Biochemist: The target is the Ig-like V-type domain of mouse Selection and upkeep of intraepithelial T-cells protein 8.

Target sequence: EKLRVTTPTRHLLARVGGQAELSCQVIPPHSVMHMEVRWFRSGHSQPVYLYRGGHKMSEEAAPEYANRTEFVKEAIGEGKVSLRIYNINILDDGPYQCSFNDSGFIDVAIMNLNVT

Starting antibody Fv: VH: QVQLVQSGAEVKKPGASVKVSCKASGYTDNRYLINWMRQAPGQGLEWMGWIVLLYPLTKYADKFQGRVTFTLDTSISTAYMELSRLRSDDTAVYYCARQKVGETYFDYWGQGTLVTVSS VL: DVVMTQSPLSLPVTLGQPASISCRSSQSLLSRFGITVLHWYLQKPGQSPQLLIYKASNRASGVPDRFSGSGSGTDFTLKISRVEAEDVGVYYCMQNVTLPVTFGQGTKLEIK

The predicted pose of the binder on its target:
Amino acid sequence: EKLRVTTPTRHLLARVGGQAELSCQVIPPHSVMHMEVRWFRSGHSQPVYLYRGGHKMSEEAAPEYANRTEFVKEAIGEGKVSLRIYNINILDDGPYQCSFNDSGFIDVAIMNLNVT
Amino acid sequence: QVQLVQSGAEVKKPGASVKVSCKASGYTDNRYLINWMRQAPGQGLEWMGWIVLLYPLTKYADKFQGRVTFTLDTSISTAYMELSRLRSDDTAVYYCARQKVGETYFDYWGQGTLVTVSS
Amino acid sequence: DVVMTQSPLSLPVTLGQPASISCRSSQSLLSRFGITVLHWYLQKPGQSPQLLIYKASNRASGVPDRFSGSGSGTDFTLKISRVEAEDVGVYYCMQNVTLPVTFGQGTKLEIK
Repeated sequence: EKLRVTTPTRHLLARVGGQAELSCQVIPPHSVMHMEVRWFRSGHSQPVYLYRGGHKMSEEAAPEYANRTEFVKEAIGEGKVSLRIYNINILDDGPYQCSFNDSGFIDVAIMNLNVT
Repeated sequence: QVQLVQSGAEVKKPGASVKVSCKASGYTDNRYLINWMRQAPGQGLEWMGWIVLLYPLTKYADKFQGRVTFTLDTSISTAYMELSRLRSDDTAVYYCARQKVGETYFDYWGQGTLVTVSS
Repeated sequence: DVVMTQSPLSLPVTLGQPASISCRSSQSLLSRFGITVLHWYLQKPGQSPQLLIYKASNRASGVPDRFSGSGSGTDFTLKISRVEAEDVGVYYCMQNVTLPVTFGQGTKLEIK
């Protein structure tokens, strides 16, 4: 019965100039519409993407991702979300995390983007 | 057996900083948070914030924002709390406590670290 | 912030008699996940707090069955069916449904 955050996309490959989709979900399924949802990278002070209060928080996200990310939320009511990153470059390589935070619940999943 | 062992008591002057350690042992993974609380003499418990061990995401209570920093040294399974610009009303016993990821309660607490701020 | 109010704040009890501690929150402690996020801790003299009851009614490992918790929404009760000398200390309720985490003021249980 414990809520957990998982990812079906633990390992991703992308080409320079291509795109990647960083998927995360809560199990068992619950809506995450009201949660704080964050994608971020270790050692970076600003998140890749931040969703809070039903909205993108553009001012708090890292500027290098601001114009090339898309939050995919068609299954948000089932606890499934994704972040698409467009125009991949070599500096995007490495581990990413997504977190869900609400009502004392906090959990994180890790995924690795390999850029070729 | 899970244990949280904190660093020893400290005496500080106003304006100084203190760094309290919380060393974890007796478990096999890093899927938990360390919460920090304090308890002034004769008073109740006050939450200061948490840090996630799997990956160092932090949350600070508004009262302490700008004065407190949580850090980790995962190589020695130790969390740290640093409180700056100390005042006499920061005199308290400081506790670390474990919260497993996915739970909302604190299952193990450190023994406490008395920090005394006096001129 | 969610205000947690305990009563009584001081609870002298005769050994072997029952004890009851009330905790009231300023808002519902039922999370969006259907979980009541109300926990009880006991701080024995000279010790750090220890988990006693979690999620309103579940006893932590090693806690005697004379301890029970109940309640929902905003009103919660901790009961001890027969108080023993080892039960002396300060009892705290805690909510973690909304940050900041907040505690009640504490109820000091003493043997009279």

Structural biologist: Every structure and effect we discuss is a computed prediction, not a measurement.

Biochemist: Numbering each chain sequentially, the first design is VL R32→Y + V97→L. R32 rests against target H34 and forms a salt bridge with D102, while V97 grazes target S103 and G104. Does the pair tend to improve or spoil binding?

Structural biologist: It is predicted to spoil it badly, so the start remains the incumbent, our best so far. No reliable pose emerges. Either bulky replacement might crowd the interface, but their effects can't be separated.

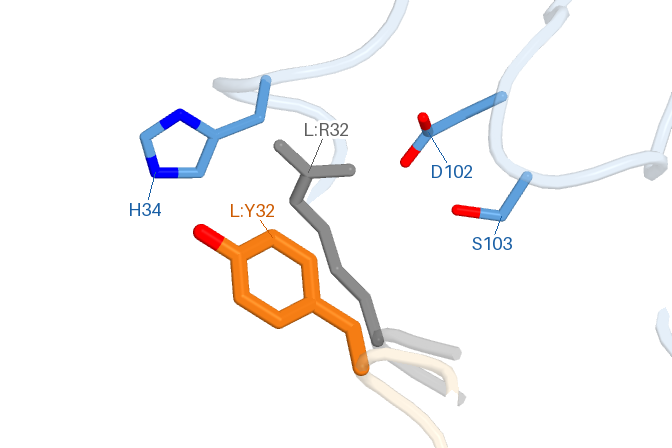
VL R32→Y overlaid on the earlier pose near target H34, D102 and S103, with the old side chain gray, the new one orange and target residues blue. Each close-up shows one of several predicted models, with close polar atoms joined by dashes; the text counts only contacts that most of the models share.

Biochemist: VH R31 forms a salt bridge with target D107. Does VH R31→N give better affinity than the incumbent has?

Structural biologist: No, far poorer predicted affinity, and the binding geometry is uncertain. Short, neutral asparagine cannot replace that charge pair, which probably matters.

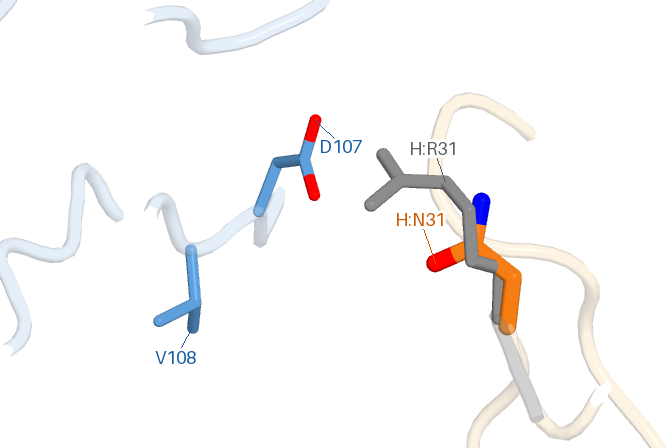
VH R31→N overlaid on the earlier pose, with target D107 and V108.

Biochemist: VH V52 lightly brushes target I106. Does the VH V52→N design bind more tightly or more loosely?

Structural biologist: Much more loosely in the prediction, with no dependable pose. A polar amide may be costly beside that isoleucine, or it may disturb CDR-H2.

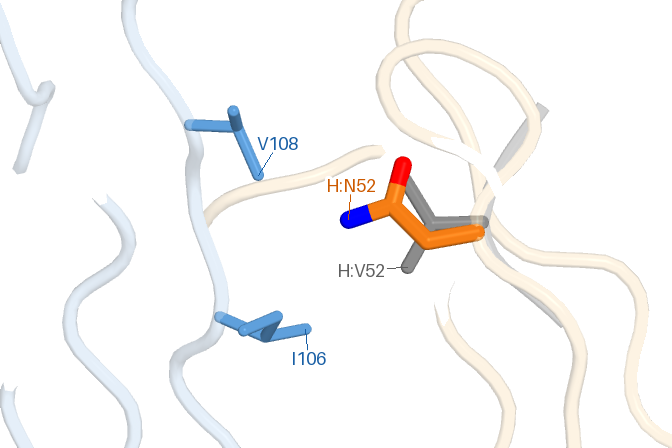
VH V52→N overlaid on the earlier pose, with target I106 and V108.

Biochemist: Next is VL S31→F + F33→N. S31 just reaches target S103, and F33 nestles among target L3, H30, M35 and F105. Is this likely to hurt the interaction?

Structural biologist: Yes, it is expected to hurt severely. The antibody can't be placed with confidence. Losing the well-surrounded ring is a plausible cause, though the added bulk at VL 31 could contribute.

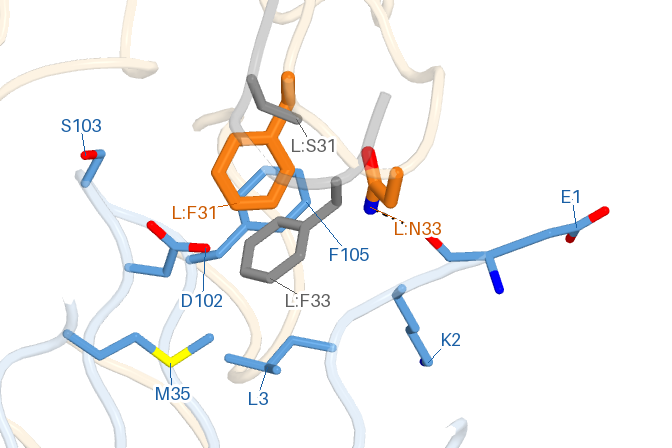
VL S31→F + F33→N, with target residues including L3, M35, S103 and F105.

Biochemist: VH Y55 lies against target F40 and Q97. Which word fits binding after VH Y55→I, stronger or weaker?

Structural biologist: Stronger, by a large predicted margin, and this becomes the incumbent. Isoleucine keeps both contacts and adds target V108, while VH P56 now meets target F40 and S45. A compact, branched side chain probably seats CDR-H2 better on these strands. That apparently outweighs VH W50 leaving target I106 and VH K59 approaching the like charge of target R38.

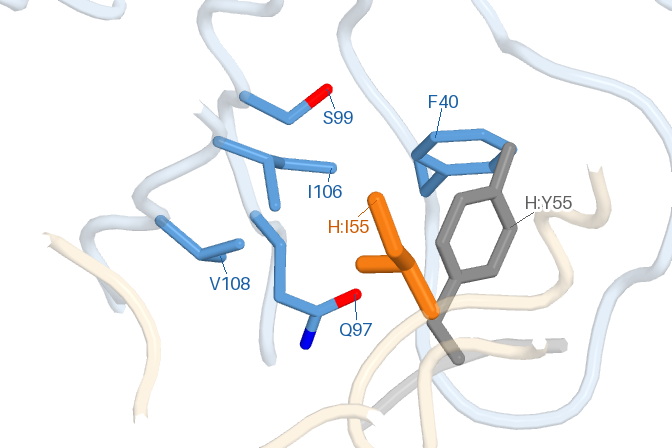
VH Y55→I, with the old binder overlaid on the new pose, near target F40, Q97 and V108.

Biochemist: In that incumbent, VL N96 only skims target G104. How would VL N96→D change the interaction?

Structural biologist: It would weaken it, as modelled. Aspartate makes a backbone hydrogen bond with target G104, but VH Q99 loses its own bond there and VL L99 leaves target S103. A negative charge may unsettle the packing around this target loop.

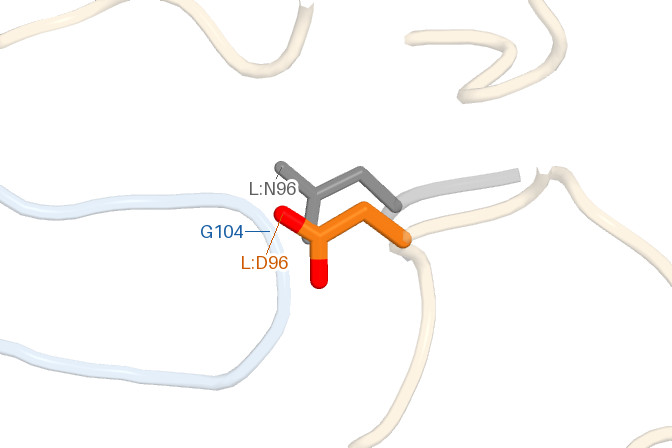
VL N96→D beside target G104.

Biochemist: Take VH T104→R + VL F33→I. The threonine grazes target G104, and the phenylalanine contacts target L3, H30 and M35. Do these mutations improve or spoil binding?

Structural biologist: They spoil predicted binding badly, leaving no trustworthy pose. Isoleucine may not fill the ring's space, or arginine may be too large for its site.

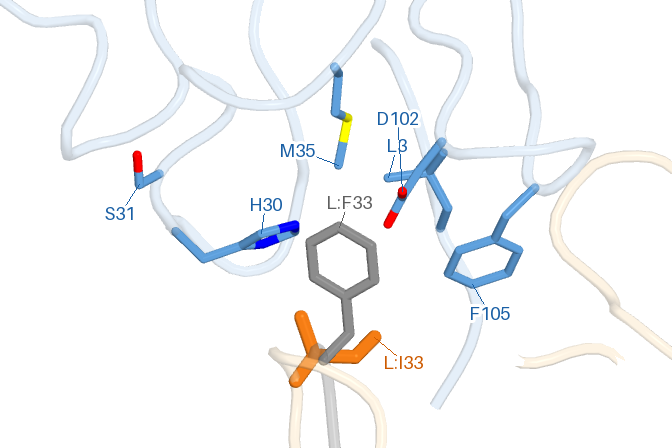
VL F33→I, with target residues including L3, H30, M35 and F105.

Biochemist: VH P56 sits against target F40 and S45, and VL F33 against target L3, H30 and M35. Does VH P56→M + VL F33→K give better affinity?

Structural biologist: No, far poorer computed affinity, again without a clear pose. Proline may hold CDR-H2 in shape, and lysine may suit the ring's largely nonpolar site poorly. All three replacements of VL F33 fare badly, but each comes with a second mutation.

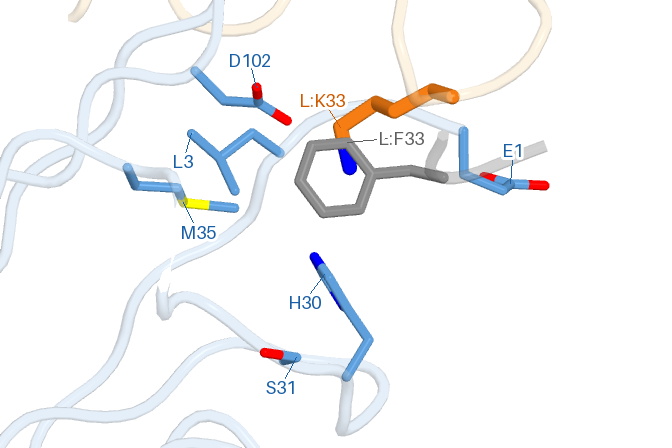
VL F33→K, with target residues including L3, H30, M35 and D102.

Biochemist: VH L54 contacts target V108 and I110. Does VH L54→W bind more tightly or more loosely than the incumbent?

Structural biologist: Far more loosely, by prediction. Tryptophan keeps only target V108. VH P56 leaves target F40 and S45, and VH R31 loses a hydrogen bond to the target V108 backbone. The large ring seems to shift the antibody, and new contacts around target S103 and G104 don't compensate.

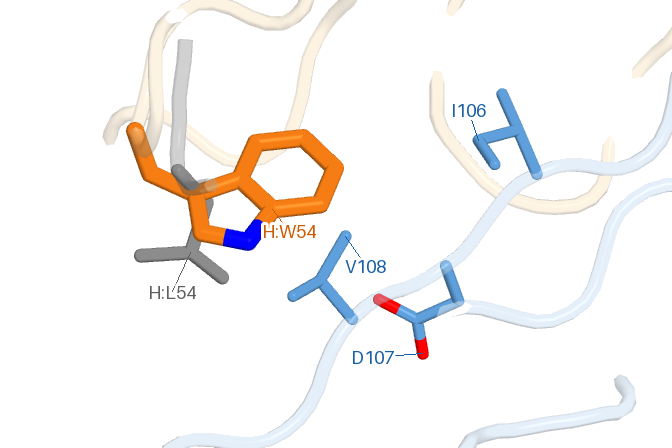
VH L54→W, with the old binder overlaid on the new pose, near target I106, D107 and V108.

Biochemist: VH K59 forms a salt bridge with target E36 but also lies near positively charged target R38. Is VH K59→T likely to hurt?

Structural biologist: Yes, the predicted damage is large. Threonine makes no consistent target contact, VH I55 loses target Q97, and VH P56 loses target F40 and S45. Despite the nearby repulsion, the salt bridge probably anchors this edge of the interface.

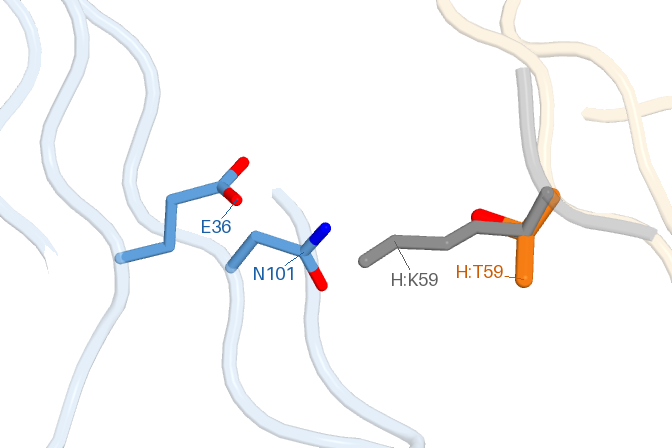
VH K59→T, with target E36 and N101.

Biochemist: VL R32→G removes the side chain that meets target H34 and pairs with D102. Stronger or weaker?

Structural biologist: Neither. Predicted binding is about equal, and the incumbent stays. Glycine merely brushes target H30, so this salt bridge looks dispensable. The first design's setback therefore more likely comes from its tyrosine, its leucine or both.

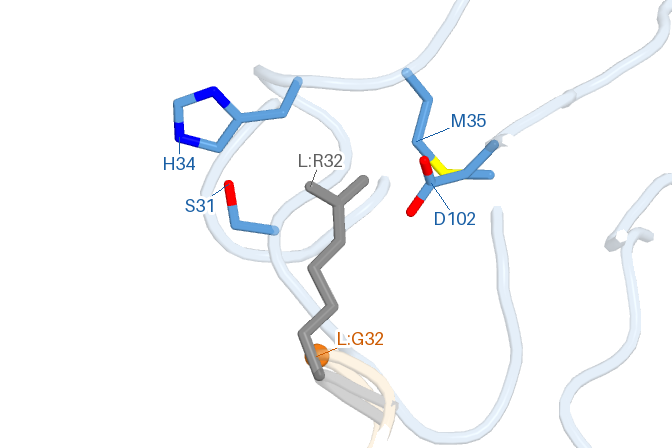
VL R32→G, with target S31, H34, M35 and D102.

Biochemist: How would VH L54→F, replacing the leucine against target V108 and I110, change the interaction?

Structural biologist: It is predicted to weaken it greatly. Like tryptophan, phenylalanine keeps target V108 but misses I110. VH I55 also loses target V108, and VH P56 loses target S45. Shape seems to matter here, since both rings are hydrophobic yet neither matches leucine.

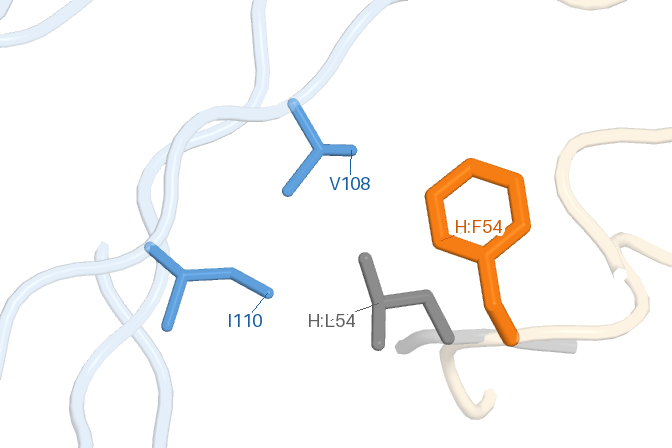
VH L54→F, with target V108 and I110.

Biochemist: VH V101 rests on target D107. Does VH V101→K tend to improve or spoil binding?

Structural biologist: It spoils modelled binding severely. Lysine forms no salt bridge and only skims target I106, D107 and V108, while VH R31 and L54 lose contacts with target V108. Despite the nearby acid, this site probably needs nonpolar packing.

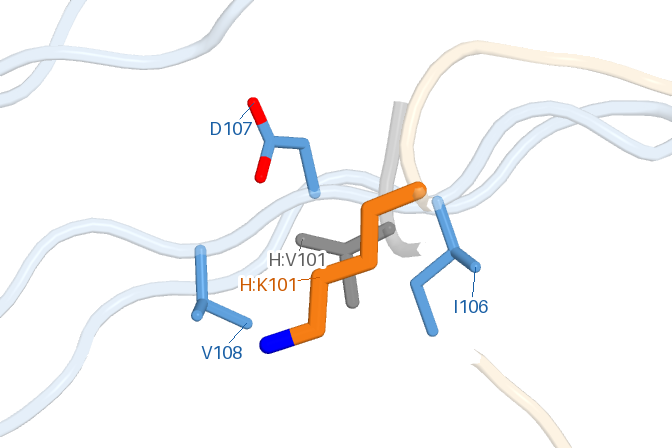
VH V101→K, with target I106, D107 and V108.

Biochemist: Now VH E103→Y + VL T98→K. The glutamate lies along target K2 and forms a salt bridge with it, and the threonine grazes target S103. Is affinity better than the incumbent's?

Structural biologist: Yes, predicted affinity is better, and both mutations carry forward. Tyrosine still lies along target K2, while the new lysine hardly engages target S103. VH G102 gains a backbone hydrogen bond with target L3, and VH T104 and VL S31 reach target F105. The ring may seat CDR-H3 better, but neither mutation is tested alone.

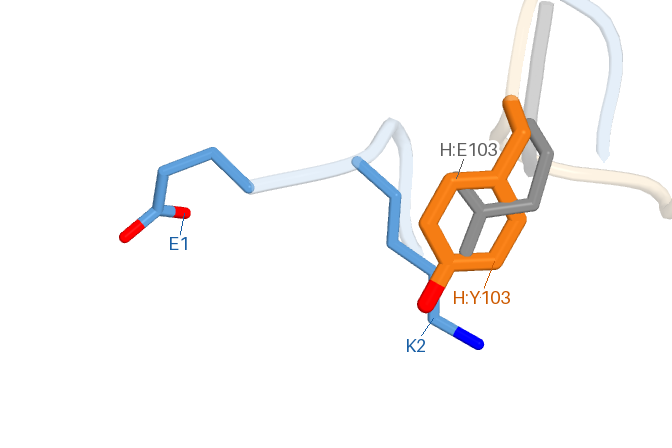
VH E103→Y, with target E1 and K2.

Biochemist: VH Y103→E + VL K98→Q changes those same residues, one against target K2 and the other just reaching target S103. Tighter or looser?

Structural biologist: Looser, as computed. The salt bridge to target K2 returns, but the newly gained contacts with target L3 and F105 disappear. This suggests tyrosine's packing is worth more than the charge pair, although VL 98 changes too.

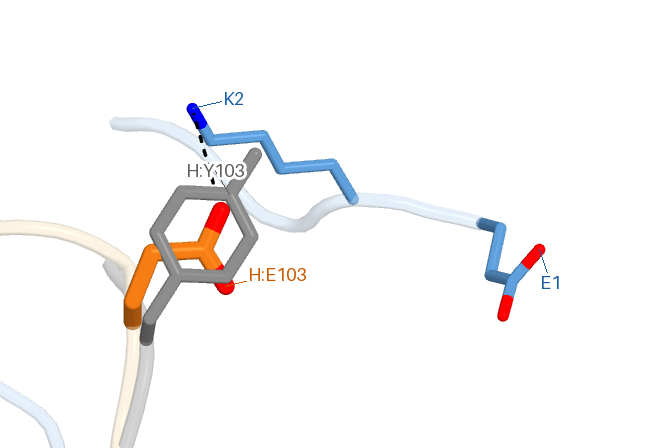
VH Y103→E, with target E1 and K2.

Biochemist: VH G102 makes backbone hydrogen bonds with target L3 and I106, and VL V97 brushes target S103. Is VH G102→V + VL V97→S likely to hurt?

Structural biologist: Yes, a large loss is predicted. The new valine contacts target K2 and D107 and keeps the bond to I106, but loses the one to L3. Serine gains a backbone hydrogen bond to target S103, yet VH T104 and VL S31 leave target F105. Glycine may let the backbones fit closely, though serine could share the blame.

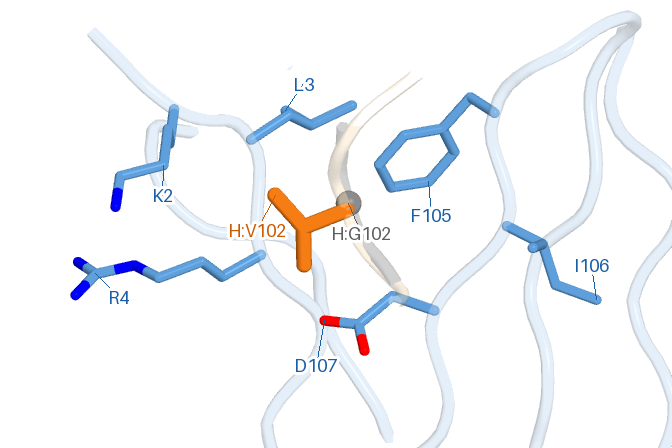
VH G102→V, with target residues including K2, L3, I106 and D107.

Biochemist: VH V101→L replaces the valine resting on target D107. Stronger or weaker?

Structural biologist: Stronger in the prediction, making it the incumbent. Leucine spreads across target I106, D107 and V108. It probably supplies extra reach without the cost of burying lysine's charge.

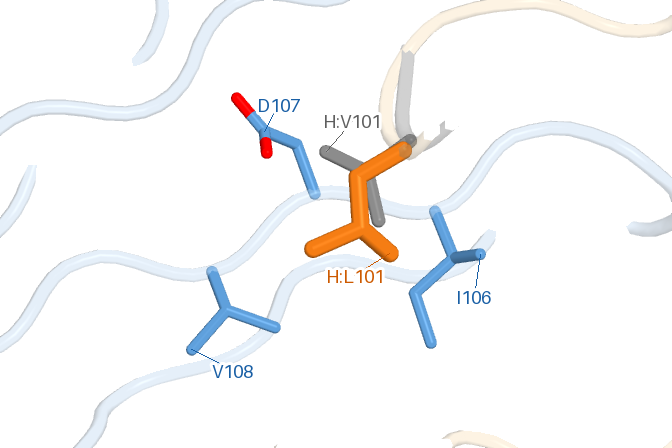
VH V101→L, with target I106, D107 and V108.

Biochemist: Which design is best overall?

Structural biologist: The one carrying VH Y55→I + V101→L + E103→Y together with VL T98→K. It is predicted to bind far better than the start, with a confidently modelled interface.

Its sequence: VH: QVQLVQSGAEVKKPGASVKVSCKASGYTDNRYLINWMRQAPGQGLEWMGWIVLLIPLTKYADKFQGRVTFTLDTSISTAYMELSRLRSDDTAVYYCARQKLGYTYFDYWGQGTLVTVSS VL: DVVMTQSPLSLPVTLGQPASISCRSSQSLLSRFGITVLHWYLQKPGQSPQLLIYKASNRASGVPDRFSGSGSGTDFTLKISRVEAEDVGVYYCMQNVKLPVTFGQGTKLEIK

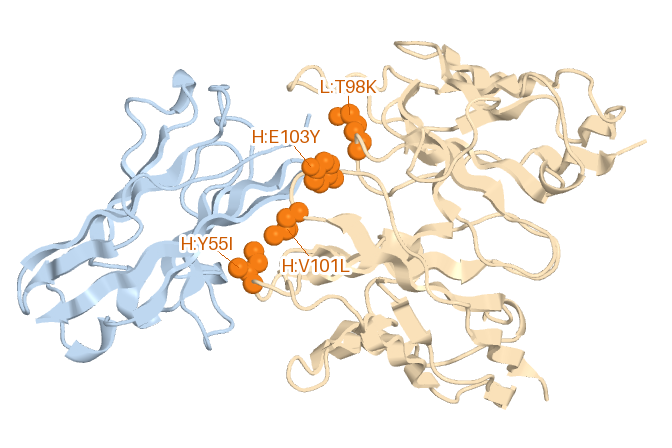
The whole final complex, with the target pale blue, the binder pale orange and side chains that differ from the start as orange spheres.

Biochemist: So what does this target want from a binder?

Structural biologist: The predictions favor aliphatic side chains against the target strands bearing F40, I106, V108 and I110: leucine at VH 54 and 101, isoleucine at VH 55 and valine at VH 52, with VH P56 alongside. They also favor two charge pairs, VH R31 with target D107 and VH K59 with target E36, whereas the one made by VL R32 appears optional.

On the less certain evidence of paired mutations, they favor glycine at VH 102 for backbone bonding to target L3 and I106, tyrosine at VH 103 against target K2, and phenylalanine at VL 33 among target L3, H30, M35 and F105.

They disfavor aromatic rings at VH 54, tyrosine at VH 55, asparagine at VH 52, aspartate at VL 96 and lysine at VH 101, where a close nonpolar fit seems to count for more than an opposite charge nearby.